Interface edits to a minibinder against a Sphingomonadales acyltransferase

The target was an acyltransferase from Sphingomonadales, with the sequence: MTILAPLRKPWRFFGNFLRKLVATLAVPSLALGRGTQIAQHVVLRISDGGSLVLGNETQIDRQCCLIAKYGRLGIGRGGFVGQGSVIVARESITIGDDVLIGEYVTIRDQDHRFGGPEATARNGFETAPIVIGNNVWIGAKATITKGVTIGDNSVIGANSVVTRDIPANVVAAGVPARIVKHMESSAT

The starting design was a 66-residue minibinder: MKKIKVYKENGKYYAEYEGKRYRAVPPIDFFPSIRELFKYAGSSYLPLYDEEEGRNRFFRREDVIE

This is the structural model for those sequences.
């Protein structure tokens, strides 16, 4: 019987392409589009029937944690997930094209659940889908909570907590986030 | 470190950097200045679209000037 030592050194010499190829072949429910870039110390975790899809040219900065447990996590093309951000899908998180997610953002489609009429085993998590449109900019250190829809072209201010739907073409900020500016059409 | 100069032309933001032209995409173009955009977003990065390669390039905030 031949026992091979771990091959840790080759992984440090291989670029983004080879890391993506190995991950895709090893995890069938993971789909990485062409030109995606996954920085160092990124955790991509899929478990319990979840799936994770990154569109073409999407970039995941260092120290991000993208988790799809039970649920689906999808990011469209041309996206950016800033350093240290955490995205956890337990039901469904759909993020559109050209979305900029700042550093240390938290996006979770679940909430801690206590109480209710059922036995403890059924009091796990309460989930609701998150939908983030196209060309959205989520400012640094923002938190997106379950069930939120953010419309296209909107900006979420830094350090904001989004607990309600945000329409398209606005700036929303604060804890909880409120509309602070409507973006002007460039018609004239 | 080399700075990237961002300018507005015909209602859209552009930049020239290392022989390439970049452009902003919504929502960036809706702001009267990049400084005002950063005021709200607080990000350490500015995304600018590389039309030749068909993808965004991300520039550090401190490297961006107007």

All structures and effects on binding described here were predicted by computation, and none was measured in an experiment.

The first variant combined S43T, in a binder loop, with F58Y, in strand 5, and the modelled interface improved over the starting design. Ser43 had touched only the target's Trp137, whereas threonine, with its extra methyl group, also reached Gly102 and Gly139. Tyr58 lay against the target's Gln59, Phe80 and Leu100, as phenylalanine had. Fuller packing around Thr43 may have helped, but the edits were not tested separately. The variant became the incumbent, the best design so far and the basis for further edits.

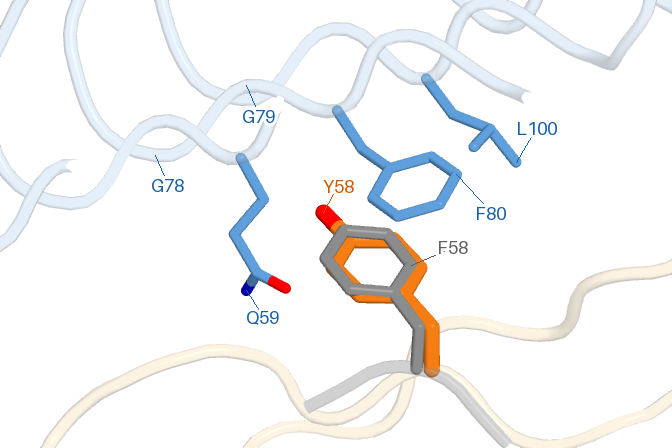
F58Y beside target Gln59, Phe80 and Leu100, with the old side chain in gray, the new one in orange and target residues in blue. Dashes in these pictures mark polar contacts in a single prediction; only those that persist from model to model count as bonds in the text.

Y58G was predicted to be strongly deleterious, and the incumbent was retained. The tyrosine ring had covered the target's Gln59, Phe80 and Leu100, and without it the binder could not be placed reliably. Glycine offers no side chain to this largely hydrophobic patch and also tends to destabilize strands, so either effect could have contributed.

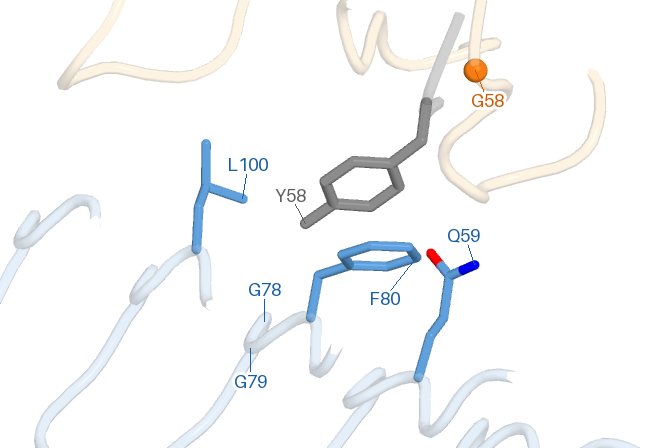
Y58G with target Gln59, Phe80 and Leu100.

The loop edit S44A was predicted to be neutral and was not carried forward. Ser44 had formed hydrogen bonds to the target's Glu103 through both its backbone and its hydroxyl, and alanine kept only the backbone bond. The binder's neighboring Tyr45 also lost contact with target Gly82, Gln83 and Glu103. The serine hydroxyl therefore appeared dispensable.

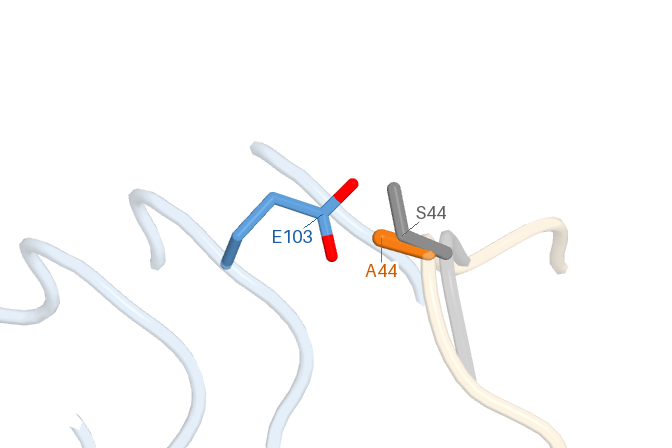
S44A next to target Glu103.

With Y45R, in strand 4, the modelled interface improved, and this variant became the incumbent. Tyr45 had made hydrogen bonds to the target's Asp61 and the backbone of Gln83 while resting against Phe80, Gly82 and Glu103. Arginine kept the Phe80 contact and formed a salt bridge with Asp61. Its long stem and charged tip plausibly suited a site where an aromatic ring lay near an acid.

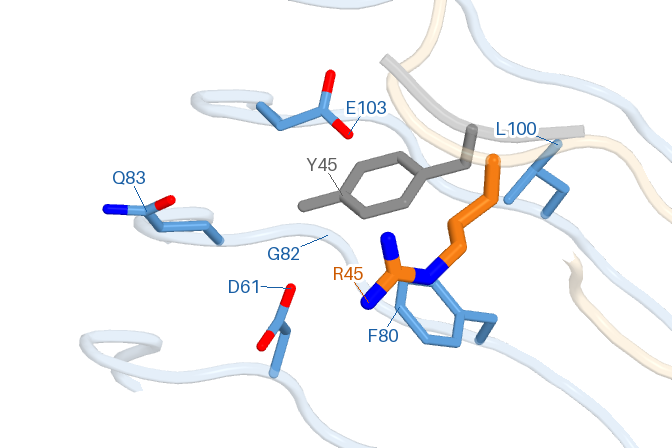
Y45R among target Asp61, Phe80, Gln83 and Glu103.

At the same position, R45L was predicted to be very harmful and was rejected. Leucine still touched the target's Phe80 but could not pair with Asp61, and the binder's Ala41 and Gly42 lost backbone hydrogen bonds to the target. Since both tyrosine and arginine had engaged Asp61, hydrophobic contact alone seemed insufficient here.

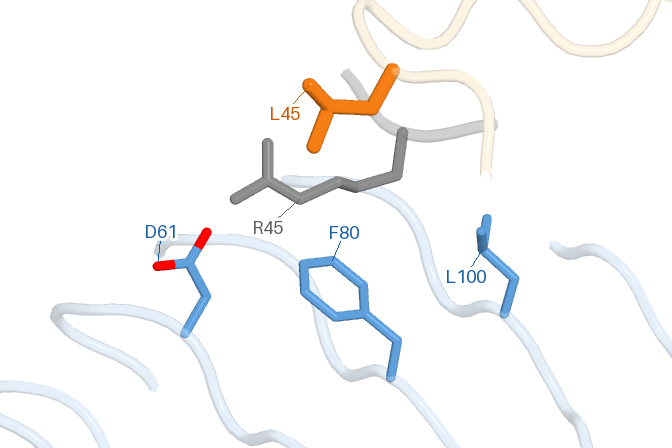
R45L with target Asp61, Phe80 and Leu100.

V25K, in a loop, and Y40F, in helix 1, were together predicted to be beneficial, and both entered the incumbent. Val25 had made no lasting contact, whereas lysine formed a salt bridge with the target's Asp98 and leaned on Asn135. Phe40 preserved the backbone hydrogen bond to target Ala158 and also settled against Val155, Gly157, Val171 and Ala173. Removing the hydroxyl probably let the ring fit this nonpolar surface better, although the gain could have come from either edit.

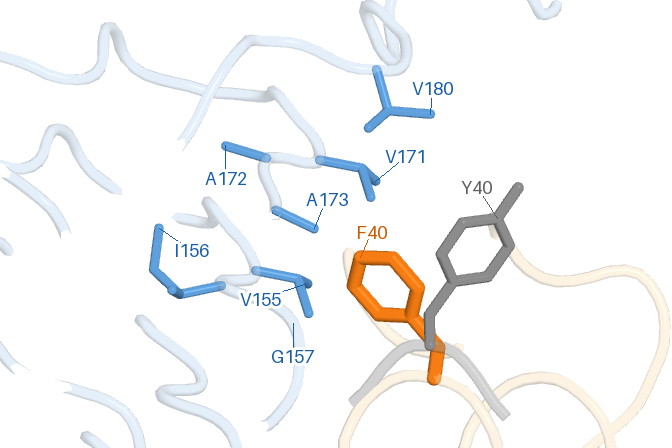
Y40F against target Val155, Gly157, Val171 and Ala173.

The edit N56D, in strand 5, caused the modelled interface to deteriorate sharply, so the incumbent stood. Asn56 had only grazed the target's Gly78 and Asp98. Aspartate has nearly the same shape but placed a negative charge close to Asp98, making repulsion the likely cause. Even a position with little direct contact could thus be sensitive to charge.

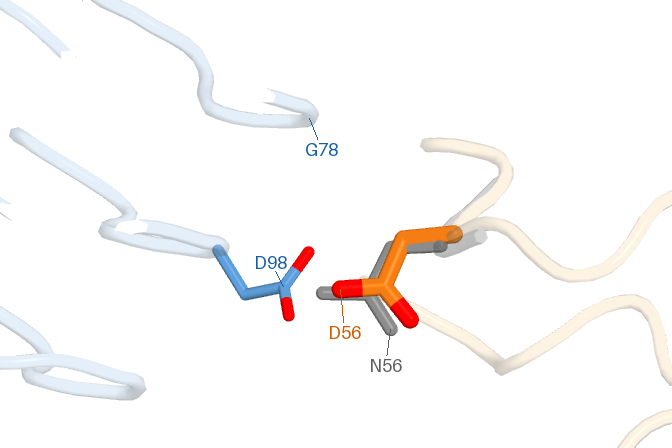
N56D near target Gly78 and Asp98.

The next variant paired K25Y with F40I and was predicted to be strongly deleterious. Tyr25 gave up the salt bridge to target Asp98, although it made hydrogen bonds to the backbone of Asp98, Asn135 and Val136 and reached Trp137. Ile40 held the backbone bond to target Ala158 but lost the ring's packing against Val155, Gly157, Val171 and Ala173. The new contacts apparently did not make up for the lost charge pair, the vacated hydrophobic surface, or both. Neither edit was kept.

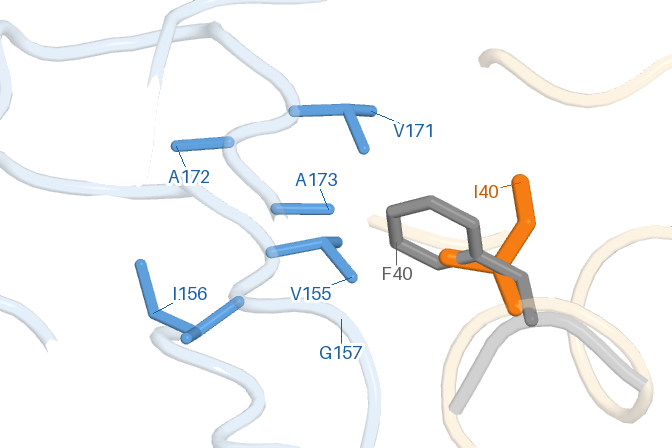
F40I with target Val155, Gly157, Val171 and Ala173.

When the loop edit F31Q was combined with N56V, the modelled interface deteriorated severely, and the variant was discarded. In the incumbent, Phe31 lay against the target's Val155 and Val171, and Asn56 sat at the edge of Gly78 and Asp98. The variant had no dependable bound arrangement, so its contacts could not explain the result. A polar amide facing valines and a nonpolar group beside an acid were both plausible liabilities.

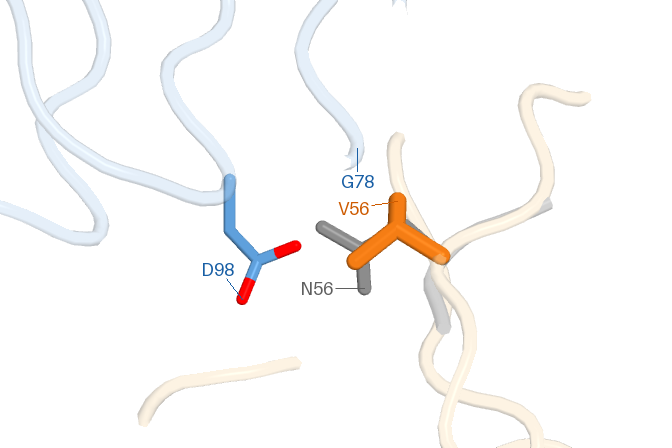
N56V near target Gly78 and Asp98, with the variant superimposed on the earlier design's pose.

A41F, in helix 1, together with N56K was predicted to be very harmful, leaving the incumbent unchanged. Ala41 had touched the target's Trp137 while its backbone bonded to that of Ala140. The position of the edited binder was uncertain. A phenyl ring may have been too bulky where the backbones approached so closely, but a penalty from Lys56 could not be excluded.

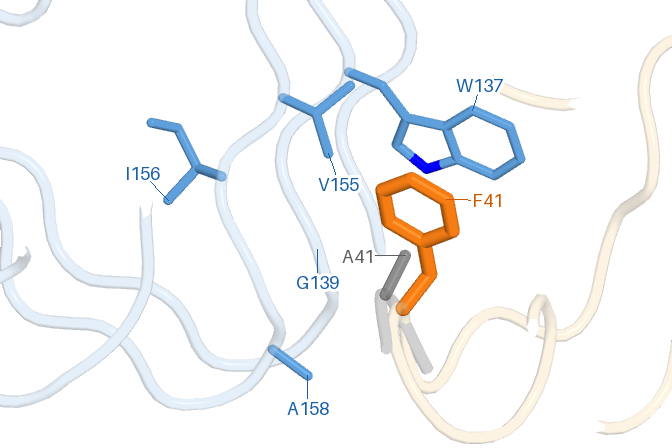
A41F among target Trp137, Gly139, Val155 and Ala158.

For R45K with Y58R, the prediction was strongly deleterious, and neither edit was adopted. Lys45 stayed against the target's Phe80 but, despite its positive charge, did not reproduce arginine's salt bridge to Asp61. Arg58 made hydrogen bonds to target Gln59 and the backbone of Gly78 and Gly79 and still touched Phe80, but it lost tyrosine's contact with Leu100. Lysine's shorter reach, the missing aromatic ring, or both may have been responsible.

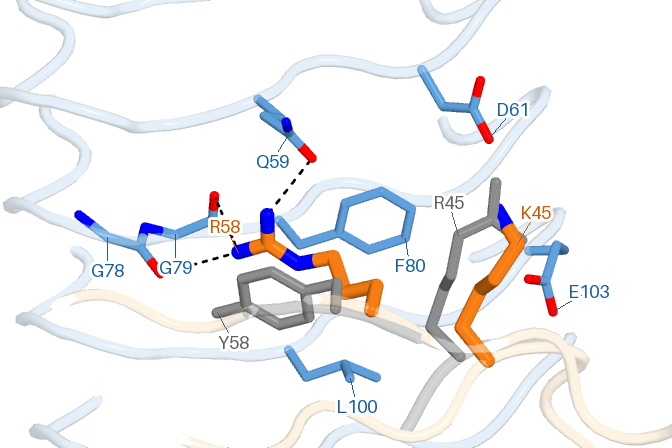
Y58R and R45K with target Gln59, Asp61, Phe80 and Leu100.

The adjacent loop edits F30Y and F31R were predicted to be harmful and were set aside. Phe30 had rested on the target's Val171, Lys181 and Met183, and Phe31 on Val155 and Val171. Neither replacement maintained contact with the target, and the binder's Lys25 lost its salt bridge. This mostly nonpolar surface probably offered little to more polar side chains, though the individual effects were unresolved.

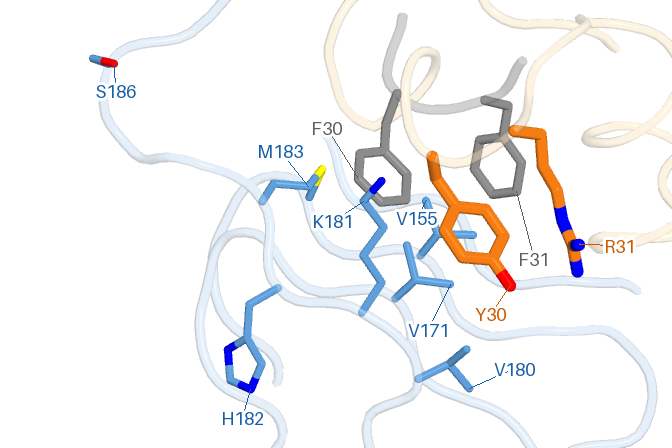
F30Y and F31R beside target Val155, Val171, Lys181 and Met183.

Combining the reversion K25V with R55Q, in strand 5, made the modelled interface deteriorate, and the incumbent remained. Val25 only brushed the target's Asn135 and could not pair with Asp98. Gln55 still touched target Glu57 but lacked arginine's salt bridge to it. Each edit removed a positive charge facing an acid, which suggested that charge complementarity mattered at one or both sites.

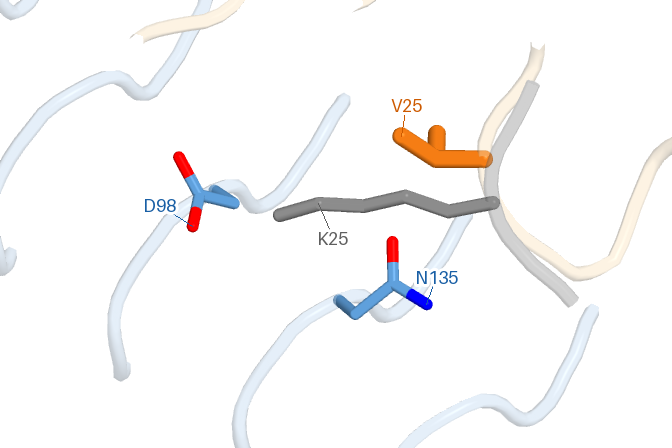
K25V near target Asp98 and Asn135.

A variant carrying the loop edit P27V and the helix edit A41T was predicted to be helpful and became the incumbent. Pro27 had contacted the target's Asn135, Asn153 and Val155, whereas valine lay against Val170 and Met183. Thr41 retained alanine's contacts with target Trp137 and Ala140. Meanwhile, the binder's Lys25 exchanged its salt bridge for a hydrogen bond to the backbone of target Asn135 and packing against Val155. The loop may have found a better hydrophobic seat, but the contribution of Thr41 was not separated from it.

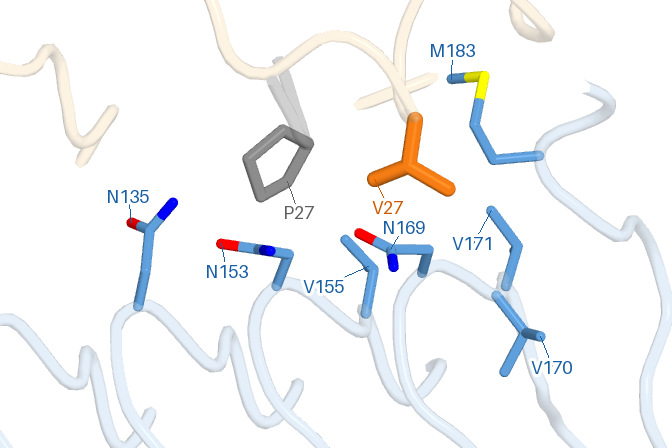
P27V with target Asn135, Asn153, Val155, Val170 and Met183.

S44N left the modelled interface essentially unchanged, and serine was retained. Asparagine kept the backbone hydrogen bond to the target's Glu103 and replaced the side-chain bond with simple packing. As with alanine, the result suggested that side-chain identity mattered little among the residues tried here.

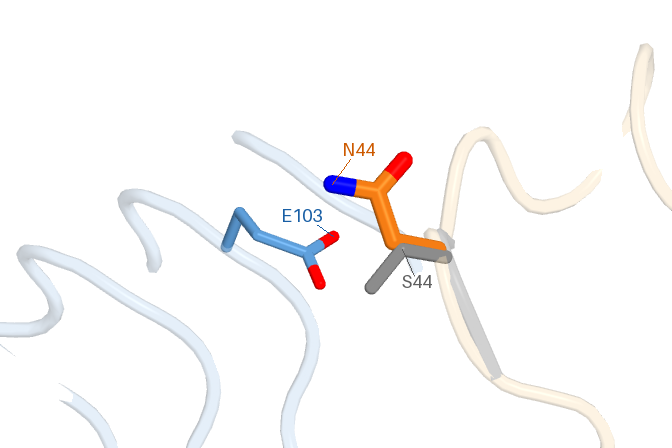
S44N next to target Glu103.

L37I, in helix 1, was predicted to be beneficial and was carried forward. Leucine and isoleucine both lay against the target's Trp137, and elsewhere the binder's Phe30 regained contact with target Val171. The altered branching may have adjusted how the helix sat, but the contacts did not clearly account for the gain.

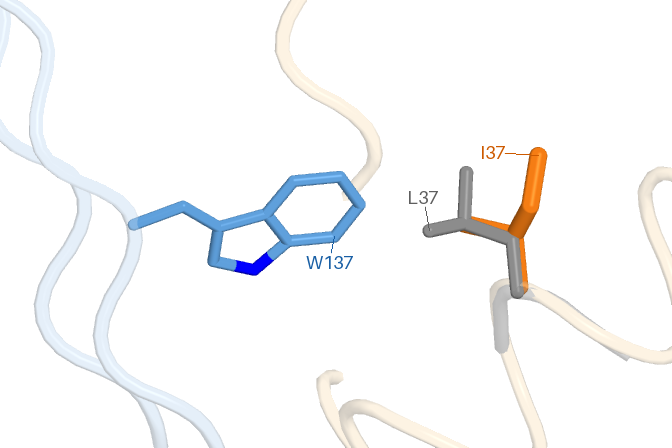
L37I beside target Trp137.

That variant was the best overall, with a confidently modelled interface predicted to be far better than that of the starting design. It carried V25K, P27V, L37I, Y40F, A41T, S43T, Y45R and F58Y, giving the sequence: MKKIKVYKENGKYYAEYEGKRYRAKPVIDFFPSIREIFKFTGTSRLPLYDEEEGRNRYFRREDVIE

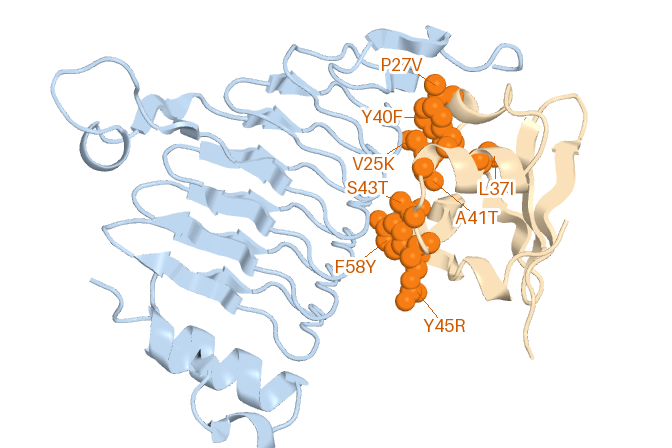
The final complex, with the target in pale blue, the binder in pale orange and side chains that differ from the start as orange spheres.

Taken together, the predictions favored a binder that surrounded the target's Trp137 and covered the hydrophobic patches near it. Binder Ile28, Ile37, Thr41, Thr43, Leu46 and Pro47 gathered around the tryptophan, with aliphatic or small side chains. Binder Val27, Phe30 and Phe40 supplied nonpolar cover for the surface around target Val155, Val170 and Val171, while an aromatic ring at binder position 58 suited target Phe80 and Leu100. Backbone hydrogen bonds from binder positions 40, 41 and 44 reached target Ala158, Ala140 and Glu103, and position 44 accepted serine, alanine or asparagine.

Near the target's acidic residues, the predictions favored arginine at binder position 45 and neutral asparagine at 56, with Lys25 and Arg55 supported only by paired edits. The salt bridges made earlier by Lys25, Arg45 and Arg55 were absent from the final model, so charge pairing may not fully explain those preferences. The clearest things to avoid in the binder were an acid at 56, leucine at 45 and glycine at 58. Paired edits also argued, less directly, against more polar residues at 30 and 31, isoleucine at 40 and a bulky ring at 41.